Mutating an antibody Fv against a bacterial nucleotidyltransferase domain

The target is a bacterial polymerase beta nucleotidyltransferase domain-containing protein.

Target sequence (residues written without a prefix): MVIADPHLDEIVRLLKGYEPERIILFGSRARGDADEYSDYDLIVIKRTERPFLERLRDMVPYLVAFGRTADILVYTPEEFEQMGEVGLGWMVRQEGVVLYERPQDGSAQVV

Starting Fv (heavy chain H: and light chain L:, each numbered sequentially): VH: EVQLQESGPSLVKPSQTLSLTCSVTGDSITRRSWSWIRKFPGNKLEYMGYISDSGVTYYHPSLKSRISITRDTSKNQYYLQLNSVTTEDTATYYCARMGFDYWGQGTSVTVSS VL: DIVLTQSPATLSVTPGDSVSLSCRASQSVDDFLHWYQQKSHESPRLLIKYATRLISGIPSRFSGSGSGTDFTLSINSVETEDFGMYFCQQNEAQPITFGGGTKLEIK

All structures and binding effects described here are computed predictions, not experimental findings.

1. The binder with Y to E at position H:50 and S to K at position H:54 is predicted to underperform the incumbent, the starting design. In CDR-H2, H:Y50 rests against the target's E85, while H:S54 only grazes E81. The variant cannot be placed reliably, but a carboxylate beside E85 plausibly replaces packing with repulsion.

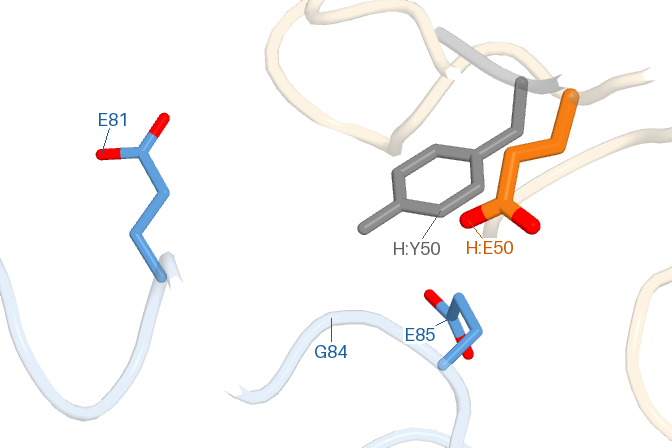
Y to E at H:50 near target E81, G84 and E85, with old side chains gray, new ones orange and target residues blue in the close-ups. Here and below, any dashes link polar atoms that lie close in one sampled model; only those that persist from model to model count as bonds in the text.

2. Against the incumbent, the variant with Y to F at position H:50, G to K at position H:99 and A to Q at position L:93 loses heavily on predicted affinity. H:50 gives up its hydroxyl near E85, and longer side chains replace residues that skim W90 and Q94 (H:G99) and V86 (L:A93). With no dependable model of the complex, the cause remains open.

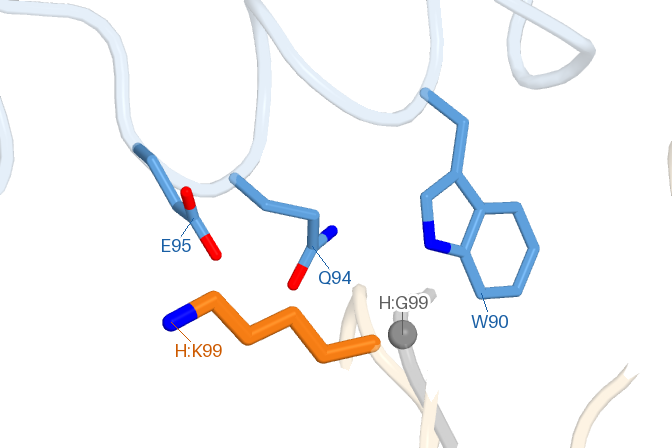
G to K at H:99 near W90, Q94 and E95, with the variant laid onto the earlier design's pose.

3. Changing R to G at position H:32, M to G at position H:98 and Q to W at position L:94 is expected to leave the binder less able to bind. Originally, H:R32 hydrogen-bonds to Q94, H:M98 lies against E85 and W90, and L:Q94 meets V86. The new arrangement is uncertain, though the glycines may remove support and loosen their loops.

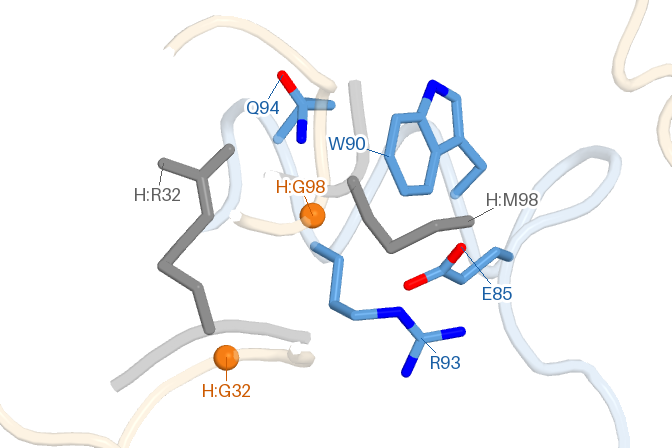
M to G at H:98 and R to G at H:32, with E85, W90, R93 and Q94.

4. The predicted effect of R to T at position H:32, E to L at position L:92 and A to Q at position L:93 is to improve binding greatly. In CDR-L3, L:92 goes from marginal contact to a backbone-to-backbone hydrogen bond with G87, while L:93 still only brushes V86. H:32 loses its bond to Q94, and H:V56 and L:N91 lose packing, but H:D53 no longer sits close to the like-charged E81. The new bond and reduced repulsion may outweigh the losses. All three mutations enter the incumbent, their individual contributions unresolved.

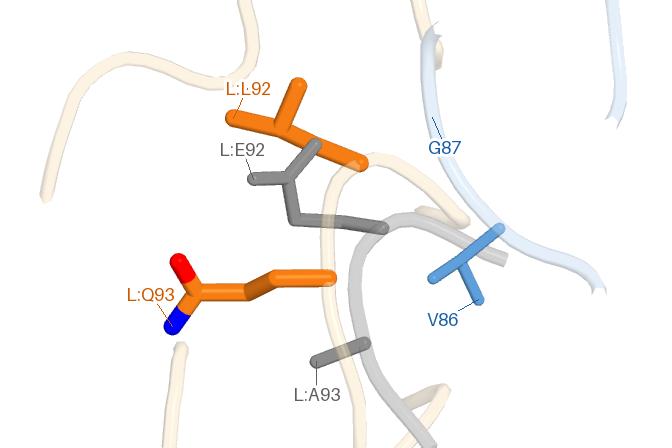
E to L at L:92 and A to Q at L:93, beside V86 and G87.

5. With M to A at position H:98 and L to I at position L:92, the modelled interaction is weakened. H:A98 still reaches E85 and W90, but L:I92 lacks the backbone bond to G87, perhaps because branching near the main chain alters the loop. E85 loses H:S33 as a hydrogen-bond partner and gains H:S35, H:Y47 and L:N91, apparently without compensating.

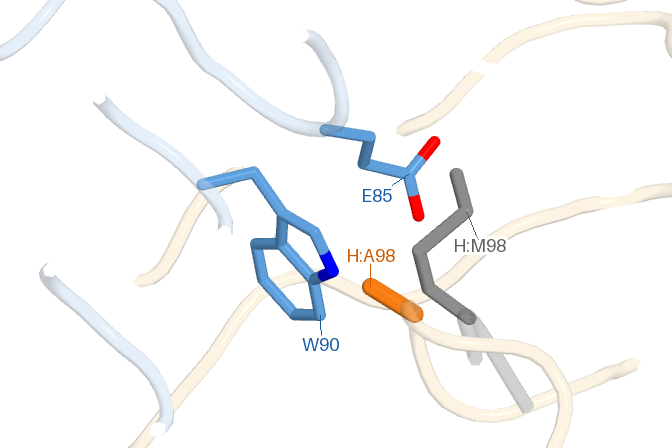
M to A at H:98, beside E85 and W90.

6. The binder with L to F at position L:92 and I to L at position L:96 is predicted to fall far short of the incumbent. The bond from L:92 to G87 disappears again, and L:96 largely withdraws from V86. All these side chains are hydrophobic, which suggests that shape matters along this target loop.

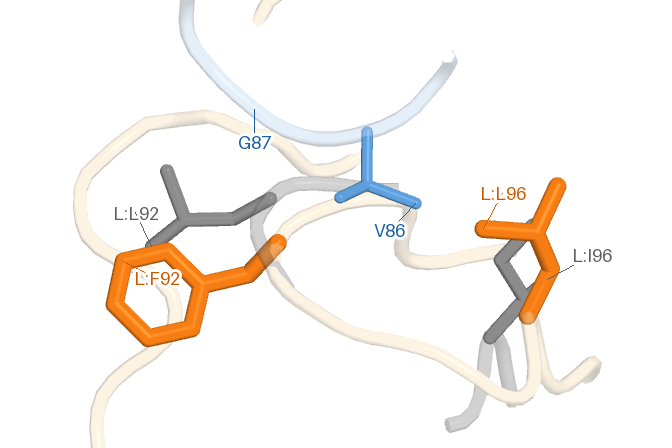
L to F at L:92 and I to L at L:96, with V86 and G87.

7. The variant with S to L at position H:52 loses to the incumbent on computed affinity. Serine scarcely reaches E85, whereas leucine presses against E81 and G84, and neighboring CDR-H2 residues gain hydrogen bonds. However, H:M98 loses its packing with W90. Added contact at this polar edge may come at the expense of a more valuable hydrophobic one.

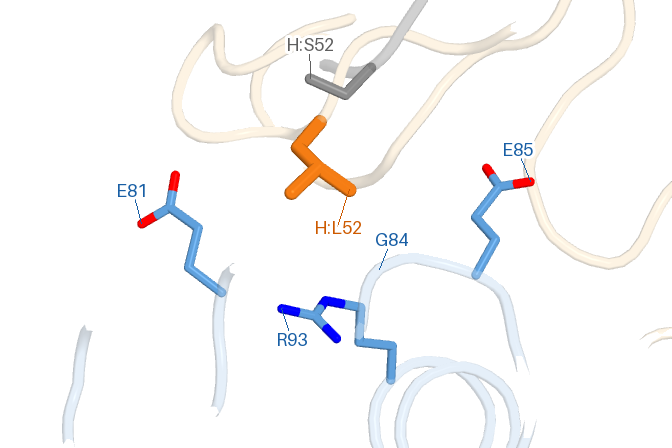
S to L at H:52, with E81, G84, E85 and R93.

8. Changing Y to L at position H:50 is expected to leave the binder much less able to bind. No reliable complex emerges to replace the one with tyrosine against E85. This lone mutation shows that the position matters. Since glutamate and phenylalanine also appear in losing variants, the site may need both the ring and its hydroxyl.

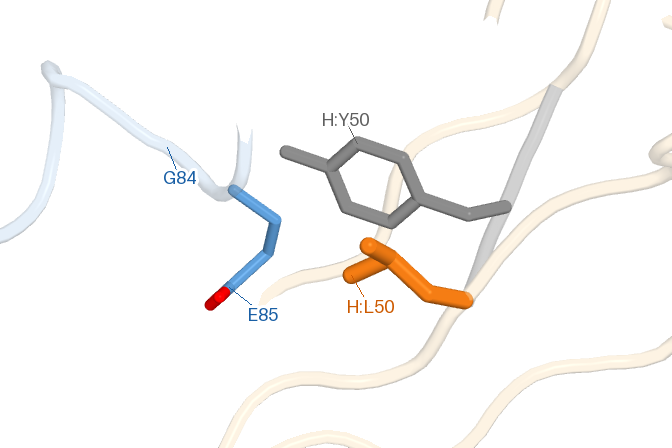
Y to L at H:50, near G84 and E85.

9. What M to Y at position H:98 does to predicted binding is reduce it sharply. Methionine in CDR-H3 fits against both E85 and W90, while the tyrosine variant has no trustworthy placement. A flexible, unbranched chain may fill this space in a way that neither a rigid ring nor the earlier small residues can.

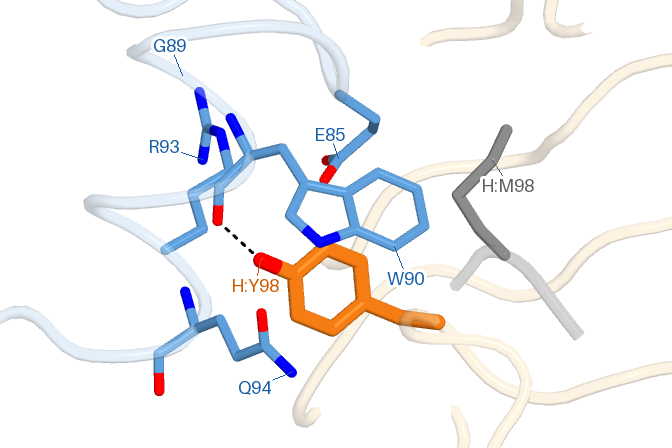
M to Y at H:98, with E85, G89, W90, R93 and Q94.

10. With Y to H at position H:50 and M to A at position H:98, the computed interaction is weakened. Histidine keeps contact with E85, but alanine retains only W90, and the binder settles in a different position. The smaller pair probably supports E85 less well, though neither mutation is tested alone.

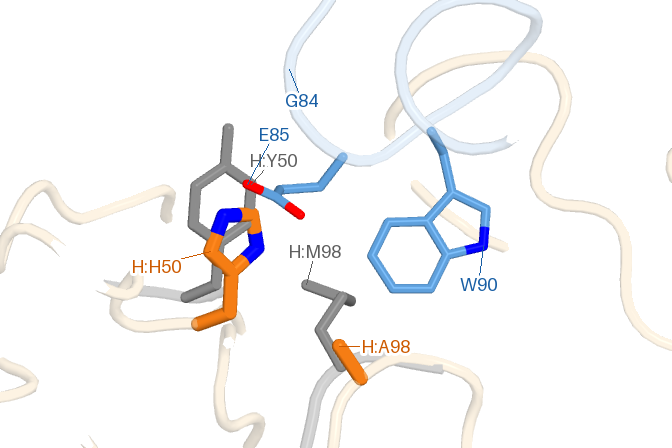
M to A at H:98 and Y to H at H:50, with G84, E85 and W90.

11. The binder with Y to N at position H:50, F to S at position L:32 and Y to L at position L:50 is predicted to underperform the incumbent badly. H:N50 still meets E85. In CDR-L1, however, L:F32 covers G87, L88 and M91, whereas serine hardly reaches M91. L:50 trades M91 for W90 as the binder repositions, and H:D53 again approaches E81. Lost aromatic coverage and renewed repulsion are plausible causes.

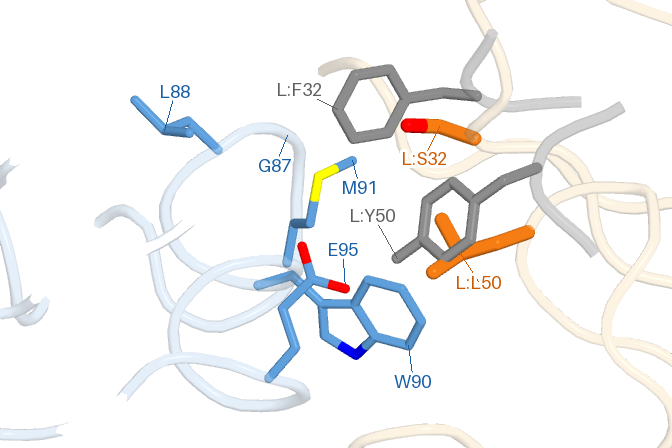
Y to L at L:50 and F to S at L:32, with G87, L88, W90, M91 and E95.

12. Against the incumbent, the variant with Q to G at position L:93 loses on predicted affinity. Both residues make only glancing contact with V86, but the neighboring L:L92 loses its backbone bond to G87. Glycine's flexibility likely unsettles CDR-L3, illustrating how a residue can matter while contributing little direct contact.

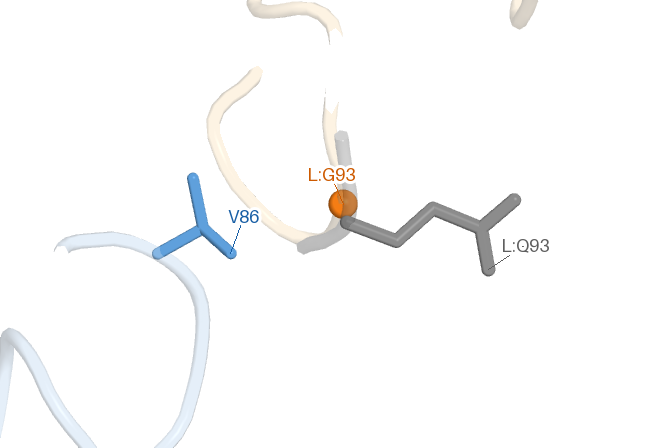
Q to G at L:93, beside V86.

13. Changing G to K at position H:99 and D to N at position L:31 is expected to leave the binder better able to bind, and both mutations join the incumbent. H:K99 lightly touches Q94 as well as W90, while L:31 has no persistent contact before or after. H:T32 gains a hydrogen bond to Q94, and H:M98 gains packing with Q94 and a backbone bond to W90, although L:R53 loses its salt bridge to E95. Closer seating and a more positive charge may suit this acidic site. The same lysine appears in round 2, so that loss probably reflects its context.

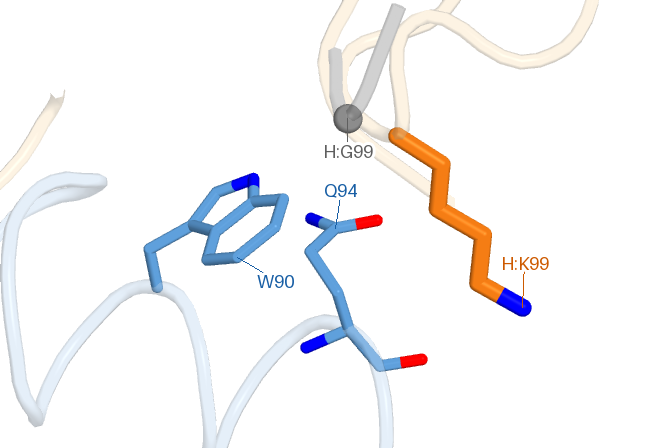
G to K at H:99 near W90 and Q94, with the old binder laid onto the new pose.

14. The predicted effect of S to K at position H:33 and R to I at position L:53 is to reduce binding severely. In CDR-H1, H:S33 hydrogen-bonds snugly to E85. L:R53 forms a salt bridge with D33 despite lying against the like-charged R31. The variant's placement is unresolved, but lysine may be too long even with a favorable charge, and isoleucine cannot form the bridge.

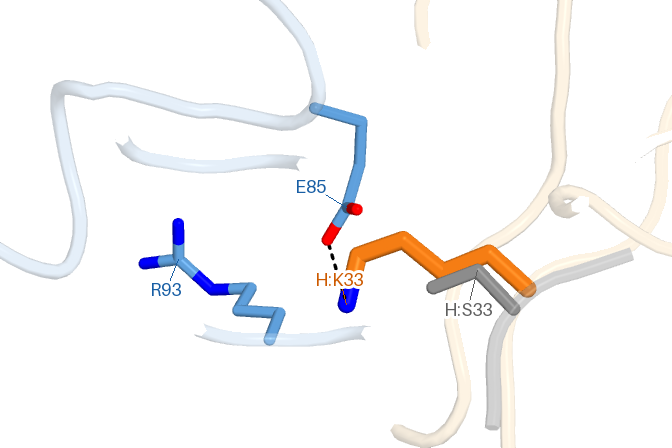
S to K at H:33, with E85 and R93.

15. With Y replacing glutamine, that is, Q to Y at position L:94, the modelled interaction is strengthened. Tyrosine keeps the contact with V86 and adds a hydrogen bond to the backbone of E85. Its ring suits the nonpolar valine while carrying a hydroxyl that tryptophan, tried in round 3, lacks. This likely explains the gain, and the mutation is carried forward.

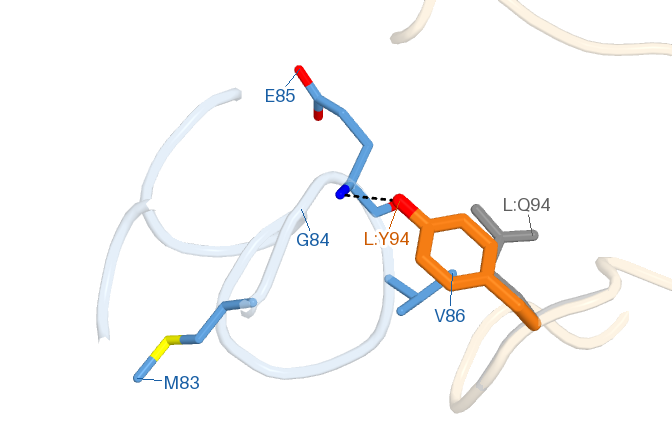
Q to Y at L:94, with M83, G84, E85 and V86.

16. The binder with Y to V at position L:50 is predicted to underperform the incumbent. In CDR-L2, tyrosine spans W90, M91 and E95 and hydrogen-bonds to E95, whereas valine reaches only W90. L:R53 replaces L:K49 in the salt bridge to E95, and H:T32 and H:M98 lose contacts with Q94. Like leucine earlier, valine seems to lack the ring's reach and polar tip.

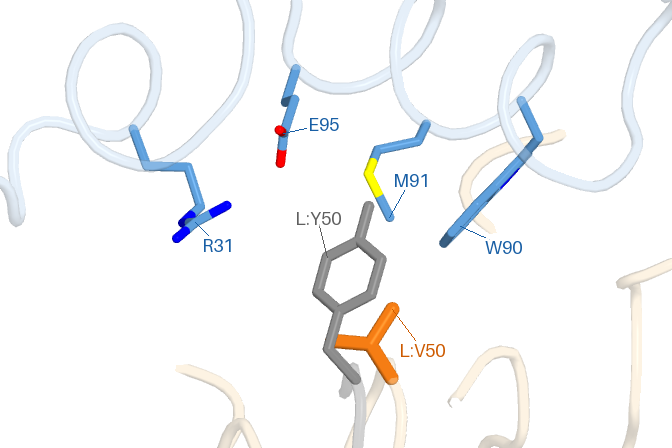
Y to V at L:50, with R31, W90, M91 and E95.

The best design combines the mutations of rounds 4, 13 and 15. It has a confidently modelled interface and is predicted to bind far better than the start.

Final sequence: VH: EVQLQESGPSLVKPSQTLSLTCSVTGDSITRTSWSWIRKFPGNKLEYMGYISDSGVTYYHPSLKSRISITRDTSKNQYYLQLNSVTTEDTATYYCARMKFDYWGQGTSVTVSS VL: DIVLTQSPATLSVTPGDSVSLSCRASQSVDNFLHWYQQKSHESPRLLIKYATRLISGIPSRFSGSGSGTDFTLSINSVETEDFGMYFCQQNLQYPITFGGGTKLEIK

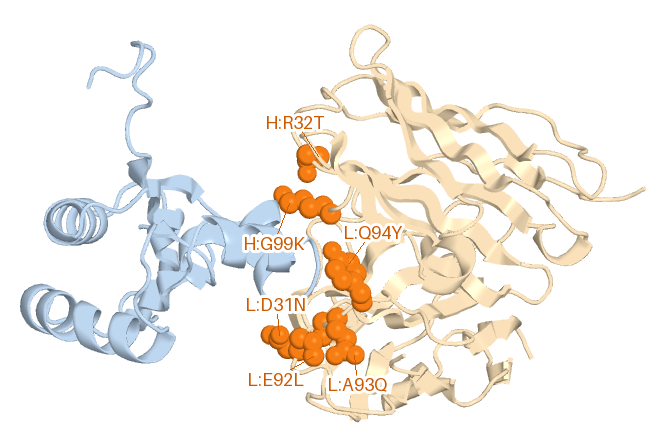
The final complex, with the target pale blue, the binder pale orange and side chains that differ from the start as orange spheres.

The predictions favor a binder that grips the target's loop from E85 to G87 and covers the helical W90 and M91. Around E85, they favor a small hydrogen-bonding serine at H:33, tyrosine at H:50 and flexible methionine at H:98, which also reaches W90 and Q94. Along V86 and G87, they favor tyrosine at L:94, isoleucine at L:96, and leucine at L:92 beside a non-glycine L:93, preserving the backbone bonds from L:N91 and L:L92. Aromatic rings at L:32 and L:50 cover the helix. At the polar rim, H:T32 and H:K99 meet Q94, framework L:K49 pairs with E95, and L:R53 pairs with D33.

The predictions disfavor added bulk at H:52 or H:98, glycine at L:93, and aliphatic replacements for the tyrosines at H:50 and L:50. Less certainly, because the evidence comes from combined mutations, they disfavor a long side chain at H:33, a small one at L:32, and acidic groups close to E81 or E85.